# Substitutions in a minibinder against a Paenibacillus winged helix-turn-helix transcriptional regulator

Target, a winged helix-turn-helix transcriptional regulator from Paenibacillus: MGKTEYRCLVDAALEVIGAKWKPLIIHQLCRRPRRFRELERAVPFITRKMLVQHLRELEAHGIVHRKIIPAKPVLVEYSITDYGTTLYPVLQQLSDWGRQHLERDGEG

Starting minibinder: MLKISKEEQKRGARLGFDLLMKLAYDDLDEEIKKGNVKAGKAKTRQMVAETRAWYKKQVKEIENAN

Predicted complex (target, then binder):
Amino acid sequence: MGKTEYRCLVDAALEVIGAKWKPLIIHQLCRRPRRFRELERAVPFITRKMLVQHLRELEAHGIVHRKIIPAKPVLVEYSITDYGTTLYPVLQQLSDWGRQHLERDGEG
Amino acid sequence: MLKISKEEQKRGARLGFDLLMKLAYDDLDEEIKKGNVKAGKAKTRQMVAETRAWYKKQVKEIENAN
């Protein structure tokens, strides 16, 4: 790992799940592999530039796999990796905790 | 790739809904800071409506999947 600094374990997780559309991209790819335009349509409000950036970051972390399909024109397909699927239950648990927290606040 | 249950998919869609709602209101906060109050509110109302429509479609697709 040629790192020049220490990274807190919680911060490492938040880099992946704390970015705007990354949890939704992960969700959509856990459902099935998708081409770039399919992802664009499946993730509301994302710009093309932001989608490219998030996919590059997720690929760099080993969460998403990018496959080039020989076709005319060439097609690029994205899929979730086995490692990437380990994030899905983490996201679900955070969401469940957050919902329970909000219900407690609303208890009055 | 991975086969996730309909229940897991619906929970994921709810996560997506919550995230998209947050993004709509974060955008409103930024537009208000720029002085674009009327346009910002109109944009956020549109984003909220689109988020609700997206969520209904996600749930229907999940329920109707084999």
């Amino acid at each position: 790992m040629g790192k020049t600094e220490y990274r807190c374990l919680v911060d490492a997780a938040l880099e992946v799940i704390g970015a705007k559309w990354k949890p939704l991209i992960i969700h959509q790819l856990c459902r099935r592999p998708r081409r770039f335009r399919e992802l664009e349509r499946a993730v509301p409000f994302i710009t093309r530039k932001m989608l490219v950036q998030h996919l590059r970051e997720l690929e760099a972390h080993g969460i998403v796999h990018r496959k080039i399909i020989p076709a005319k024109p060439v097609l690029v397909e994205y899929s979730i990796t086995d490692y990437g699927t380990t994030l899905y239950p983490v996201l679900q648990q955070l969401s469940d905790w957050g919902r329970q927290h909000l219900e407690r606040d609303g208890e009055g | 790739m991975l086969k996730i249950s309909k229940e897991e998919q619906k929970r994921g869609a709810r996560l997506g809904f919550d995230l998209l709602m947050k993004l709509a209101y974060d955008d409103l906060d930024e537009e208000i800071k720029k002085g674009n109050v009327k346009a910002g509110k109109a944009k956020t109302r549109q984003m909220v409506a689109e988020t609700r429509a997206w969520y209904k479609k996600q749930v229907k697709e999940i329920e109707n999947a084999n």

All structures were computed rather than measured, and every effect on binding is a prediction drawn from those models.

## Design 1: R11M+L15V+L19M

These substitutions in binder helix 1 scored level with the starting design, which remained the running best. M11 gave up the arginine's salt bridge to target D96 and packed against target Y88, L91 and Q92. The shorter V15 only grazed the target where leucine had rested on L91 and S95, while M19 kept target P23 and added K20. Gains and losses may have offset one another.

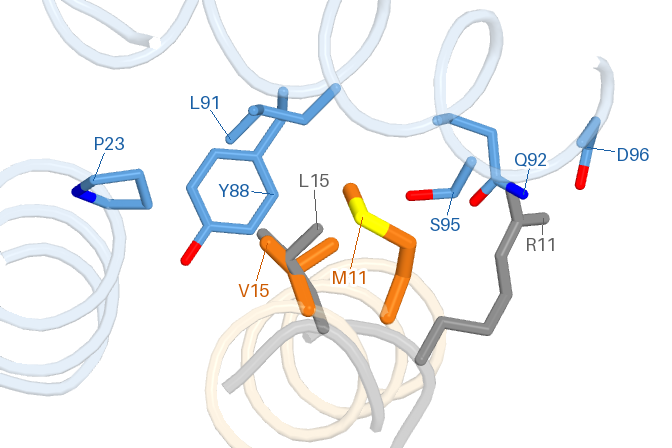
R11M and L15V near target Y88, L91, Q92, S95 and D96, with old side chains in gray, new ones in orange and target residues in blue. Dashes in these pictures mark polar contacts in a single prediction; the discussion ignores those that don't recur across predictions.

## Design 2: G12M+V48I+T51I

The calculation showed no clear preference between this design and the running best, so it was not kept. In helix 1, M12 reached target H27, Y88, L91 and Q92, which glycine had at most brushed. In helix 2, I51 packed against target F45 more fully than threonine, and position 48 stayed clear of the target. The added packing brought no predicted benefit.

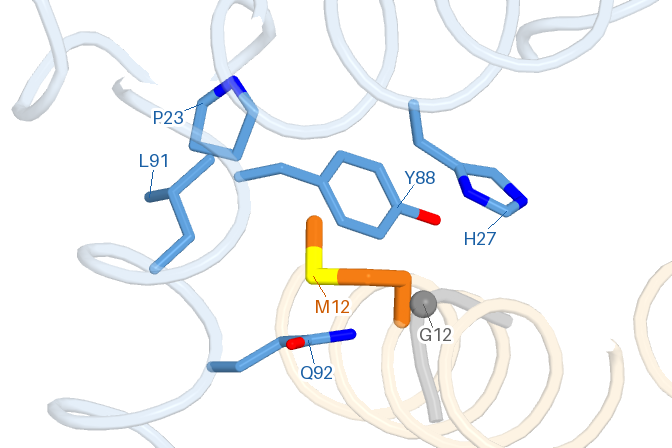
G12M beside target H27, Y88, L91 and Q92.

## Design 3: Q9L

Q9L was expected to enhance affinity, and this design became the running best. The helix 1 glutamine had hydrogen-bonded to target R31 and lain against it. Leucine gave up the hydrogen bond but kept the packing and extended it to target Y88. A nonpolar side chain probably suits the surface formed by the tyrosine ring and the aliphatic stem of the arginine.

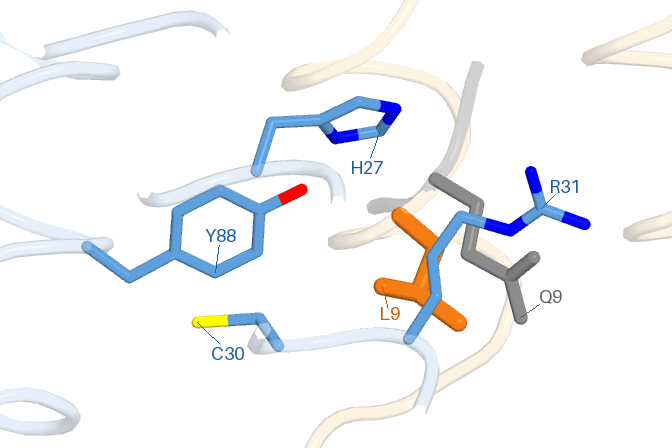
Q9L among target H27, C30, R31 and Y88.

## Design 4: G12L

G12L scored far below the running best and was discarded. Leucine packed against target H27 and Y88, while binder E8 came to rest on Y88 and lost its backbone hydrogen bond to target Q92. A branched side chain may crowd this close approach of helix 1, where the more flexible methionine had been accommodated in design 2.

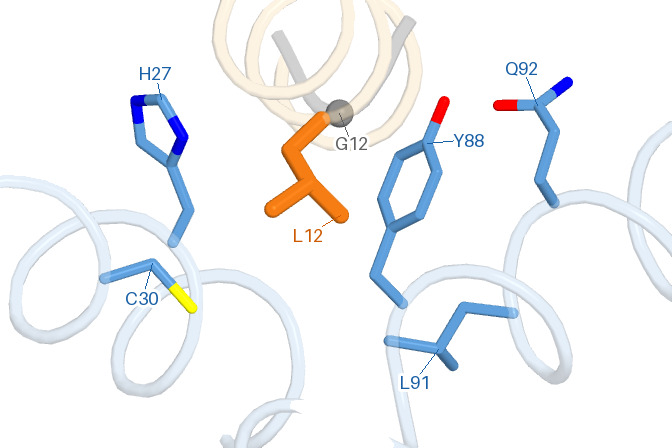
G12L with target H27, Y88, L91 and Q92.

## Design 5: E61Q

The predicted effect of E61Q was neutral, and glutamate was retained. At this helix 2 position, a salt bridge to target R31 became a hydrogen bond to the same residue. The charge therefore appeared to add little beyond what a neutral polar group supplied.

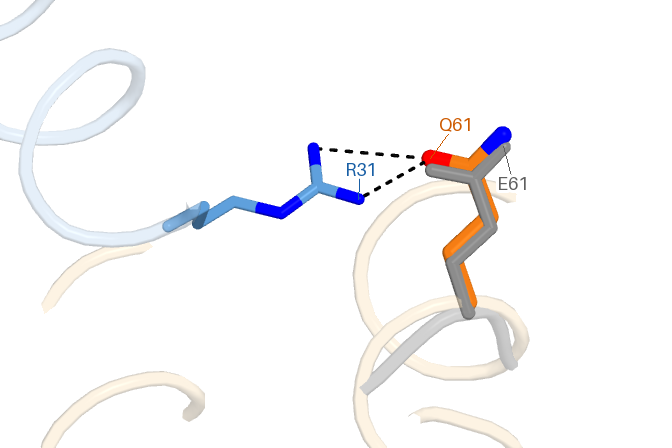
E61Q next to target R31.

## Design 6: G12L+D18T+L20Y

This helix 1 combination was strongly disfavored by the calculation and was dropped. No reliable binding pose emerged, so the new contacts could not be assessed. In the running best, binder D18 lay near target S95, and binder L20 packed against target L24, P44 and F45. G12L had been heavily penalized alone and could account for the result, leaving the other substitutions unjudged.

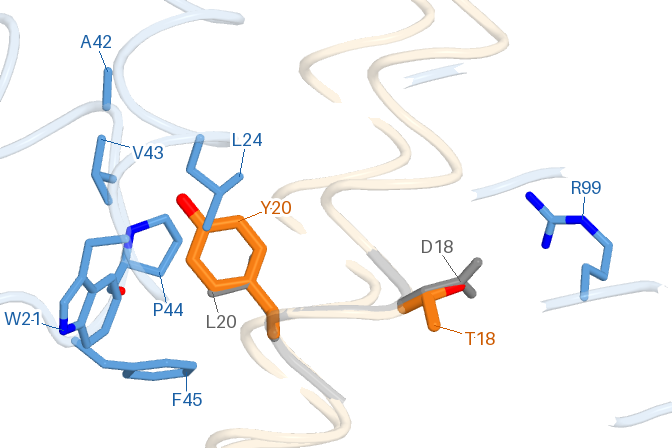
L20Y and D18T laid onto the earlier design's pose, with target L24, P44, F45 and R99.

## Design 7: Q58E

Q58E was predicted to stabilize the complex and joined Q9L in the running best. The helix 2 glutamine had hydrogen-bonded to target H27, Q28 and R31. Glutamate kept the bonds to H27 and Q28, packed against R31 and formed a salt bridge with it. Binder I62 also came to lie against R31. The likely advantage was a complementary charge added without a change in side-chain size.

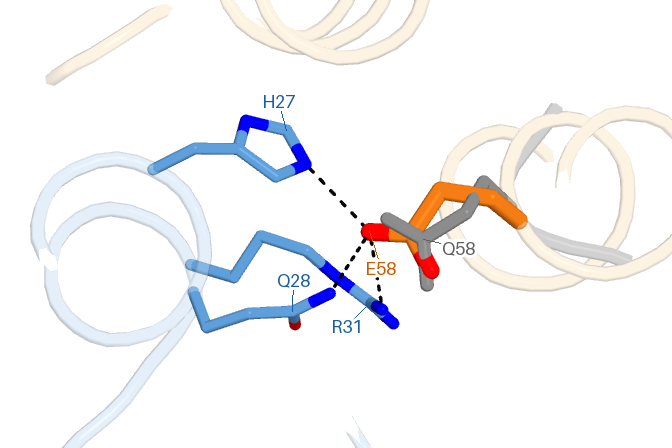
Q58E facing target H27, Q28 and R31.

## Design 8: R11K

R11K left predicted affinity essentially unchanged and was not adopted. Lysine still packed against target Q92 but lacked the arginine's salt bridge to target D96. As in design 1, this ion pair seemed dispensable.

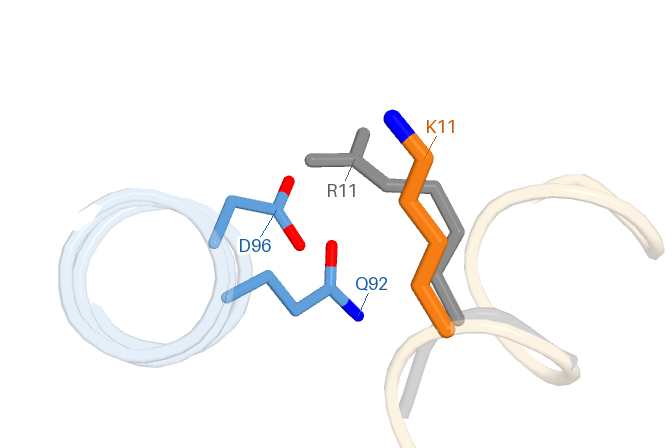
R11K near target Q92 and D96.

## Design 9: L9Q+L23D+E58Q

The predicted effect was strongly negative, and the running best stood. Binder Q9 kept only target R31 from the C30, R31 and Y88 surface that leucine had covered, and binder Q58 had hydrogen bonds but no salt bridge to R31. In helix 1, D23 left target W21 and paired with target K20. Reversing both earlier gains plausibly explained the decline, although this design did not isolate any substitution.

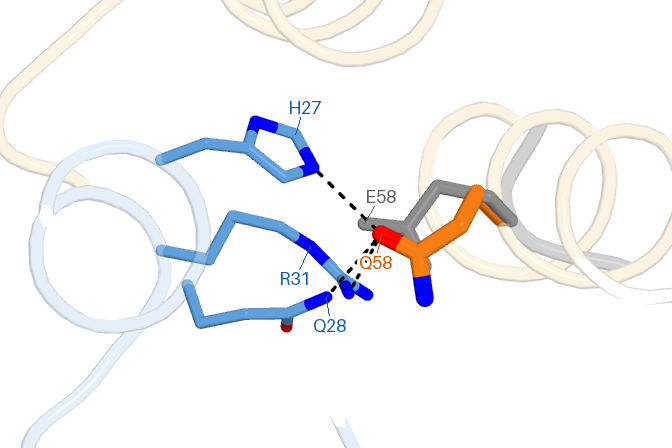
E58Q with target H27, Q28 and R31.

## Design 10: E50R

Charge reversal at this helix 2 position scored on a par with the running best and was not kept. Arginine lay against target F45 as glutamate had, and binder L23 also touched that ring. The contact probably relied on the side chain's aliphatic portion, whatever its charge.

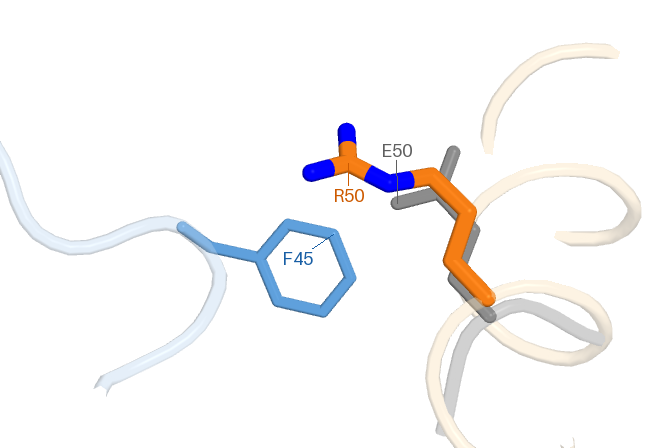
E50R against target F45.

## Design 11: L23D

Alone, L23D was neither favored nor disfavored, and leucine stayed. Aspartate lost the packing on target W21 but formed a salt bridge with target K20, while binder L20 picked up W21. These changes may have balanced, and they suggested that the reversions were mainly responsible for the decline in design 9.

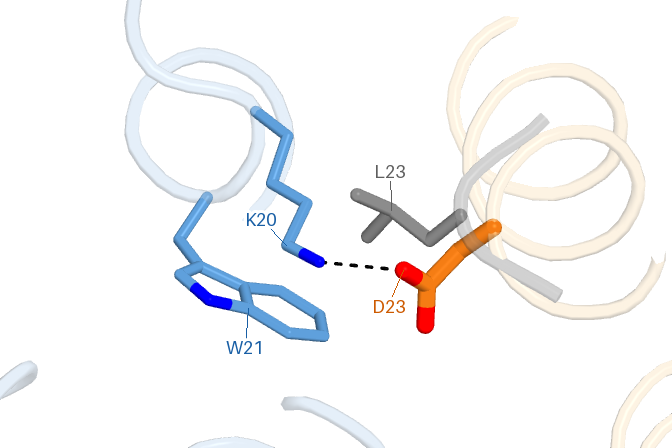
L23D beside target K20 and W21.

## Design 12: G12M+L23D+Q46K

These substitutions were expected to reduce affinity sharply and were rejected. M12 and D23 made the contacts seen in designs 2 and 11, and position 46 in helix 2 made no persistent contact with either side chain. Elsewhere, binder L9 lost target C30, and binder D18 lost a salt bridge to target R99. M12 may have shifted helix 1 in this background, but it had been tolerated earlier, and the contacts did not identify a single cause.

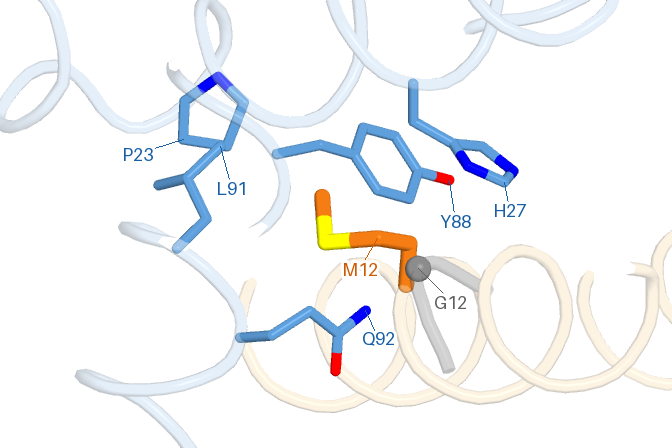
G12M with target H27, Y88, L91 and Q92.

## Design 13: R14T+L19F+L23I

This helix 1 set scored about the same as the running best and was not carried forward. T14 removed a positive charge close to target R99, but the salt bridge from binder D18 to R99 also disappeared, possibly canceling any relief. F19 rested on target P23 as leucine had, and I23 kept target W21 while losing K20.

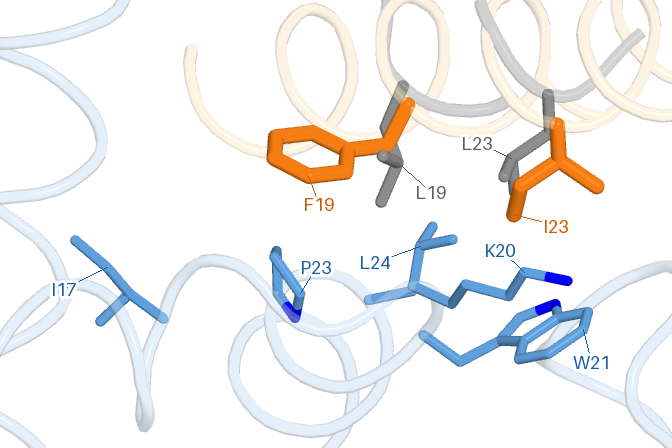
L19F and L23I near target K20, W21, P23 and L24.

## Design 14: L23Q

No appreciable change in affinity was predicted for L23Q, and the running best was unaltered. Glutamine preserved the packing on target K20 and W21 and added a hydrogen bond to K20. Position 23 thus appeared to accept polar and nonpolar side chains alike.

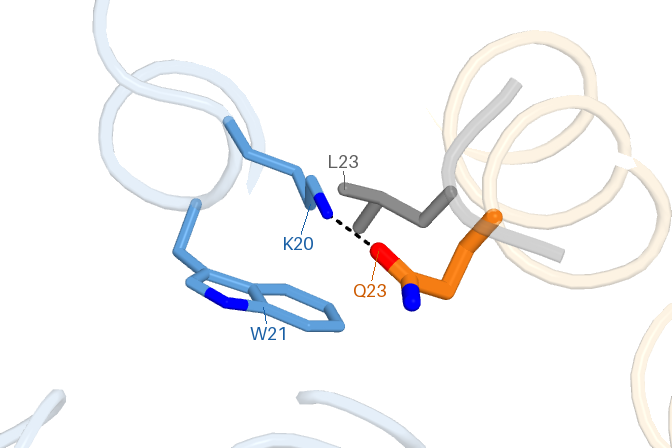
L23Q against target K20 and W21.

## Design 15: E61D

E61D had a negligible predicted effect and was set aside. The shorter aspartate scarcely reached target R31, and the salt bridge was lost. With binder E58 already paired to that arginine, another acidic partner may have mattered little.

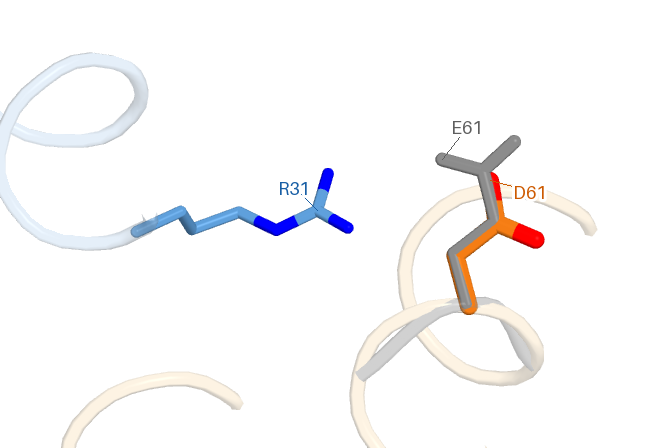
E61D near target R31.

## Design 16: E8Q+L19D+L23K

This helix 1 combination was favored by the calculation and became the running best. Q8 kept the backbone hydrogen bond to target Q92 and added packing on target Y88. D19 lost the leucine's contact with target P23 and made no lasting replacement, while K23 lay against target W21 and F45 instead of K20 and W21. Binder K22 gained target L102, and binder L15 moved from target L91 to Q92.

Lysine's long aliphatic stem suits aromatic rings, and a neutral residue at position 8 may sit more easily against tyrosine. None of these substitutions was tested alone, however, so the gain belonged to the set.

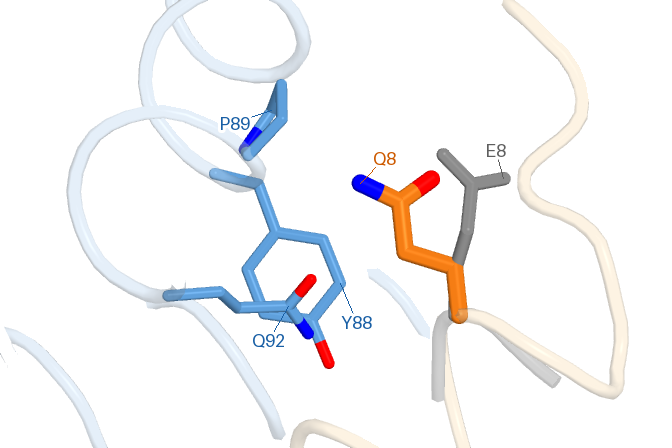
E8Q with target Y88, P89 and Q92.

## Design 17: E50D

The calculation was indifferent to E50D, so glutamate remained. Aspartate still touched target F45. Together with E50R, this suggested that neither charge nor length was critical at binder position 50.

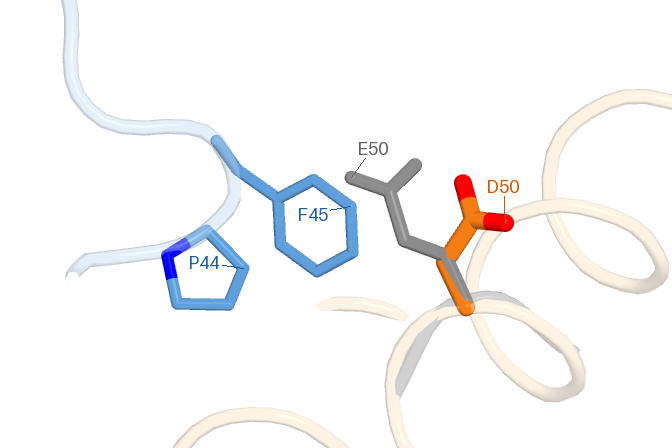
E50D near target P44 and F45.

## Design 18: I4V+K22V+M47F

These substitutions were predicted to destabilize the complex and were not retained. In the binder's N-terminal loop, V4 kept target Y88 but lost the isoleucine's contacts with C30 and T85, and binder L2 also left T85. V22 in helix 1 hardly reached target L102. F47 in helix 2 packed against target F45 as methionine had, but binder L20 and K23 lost that ring. Shortened side chains and crowding around F45 could both have contributed.

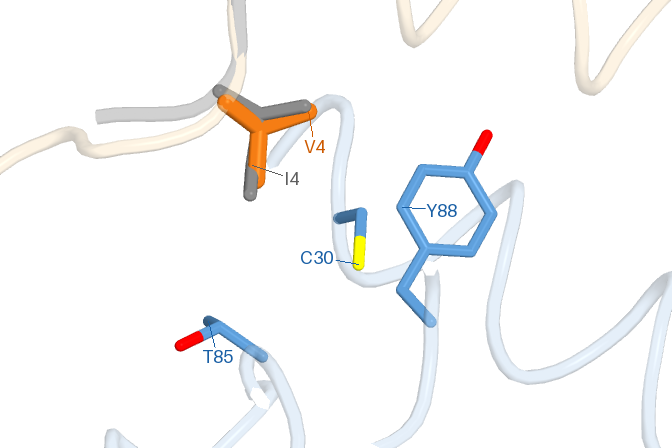
I4V with target C30, T85 and Y88.

## Final design

Design 16 was the best overall. It carried E8Q+Q9L+L19D+L23K+Q58E, scored far above the starting design and had a confidently predicted interface.

Final sequence: MLKISKEQLKRGARLGFDDLMKKAYDDLDEEIKKGNVKAGKAKTRQMVAETRAWYKKEVKEIENAN

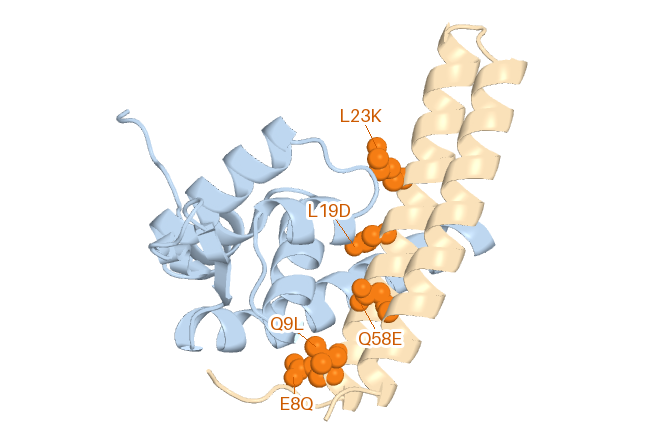
The final complex, with the target in pale blue, the binder in pale orange and side chains that differ from the start as orange spheres.

## What the predictions favor against this target

The clearest preferences lay around target R31. The predictions favor leucine at binder position 9, covering target C30, R31 and Y88, and glutamate at position 58, pairing with R31 while hydrogen-bonding to H27 and Q28. Binder I4 extends the nonpolar cover to target T85.

The target's L24, P44 and F45 form another nonpolar patch, covered by binder L20, M47 and W54, with W54 also hydrogen-bonding to the target's A42 backbone. These contacts support keeping large hydrophobic side chains there, although none was varied alone. Binder Q8, D19 and K23 are favored as a group. Positions 11, 23, 50 and 61 tolerated single substitutions, and salt bridges to target D96 or K20 offered no clear predicted advantage.

The predictions favor keeping glycine at binder position 12, where leucine was strongly disfavored and methionine appeared only in neutral or much poorer combinations. They also argue against restoring glutamine at positions 9 and 58, and against shortening I4 and K22 while placing phenylalanine at position 47.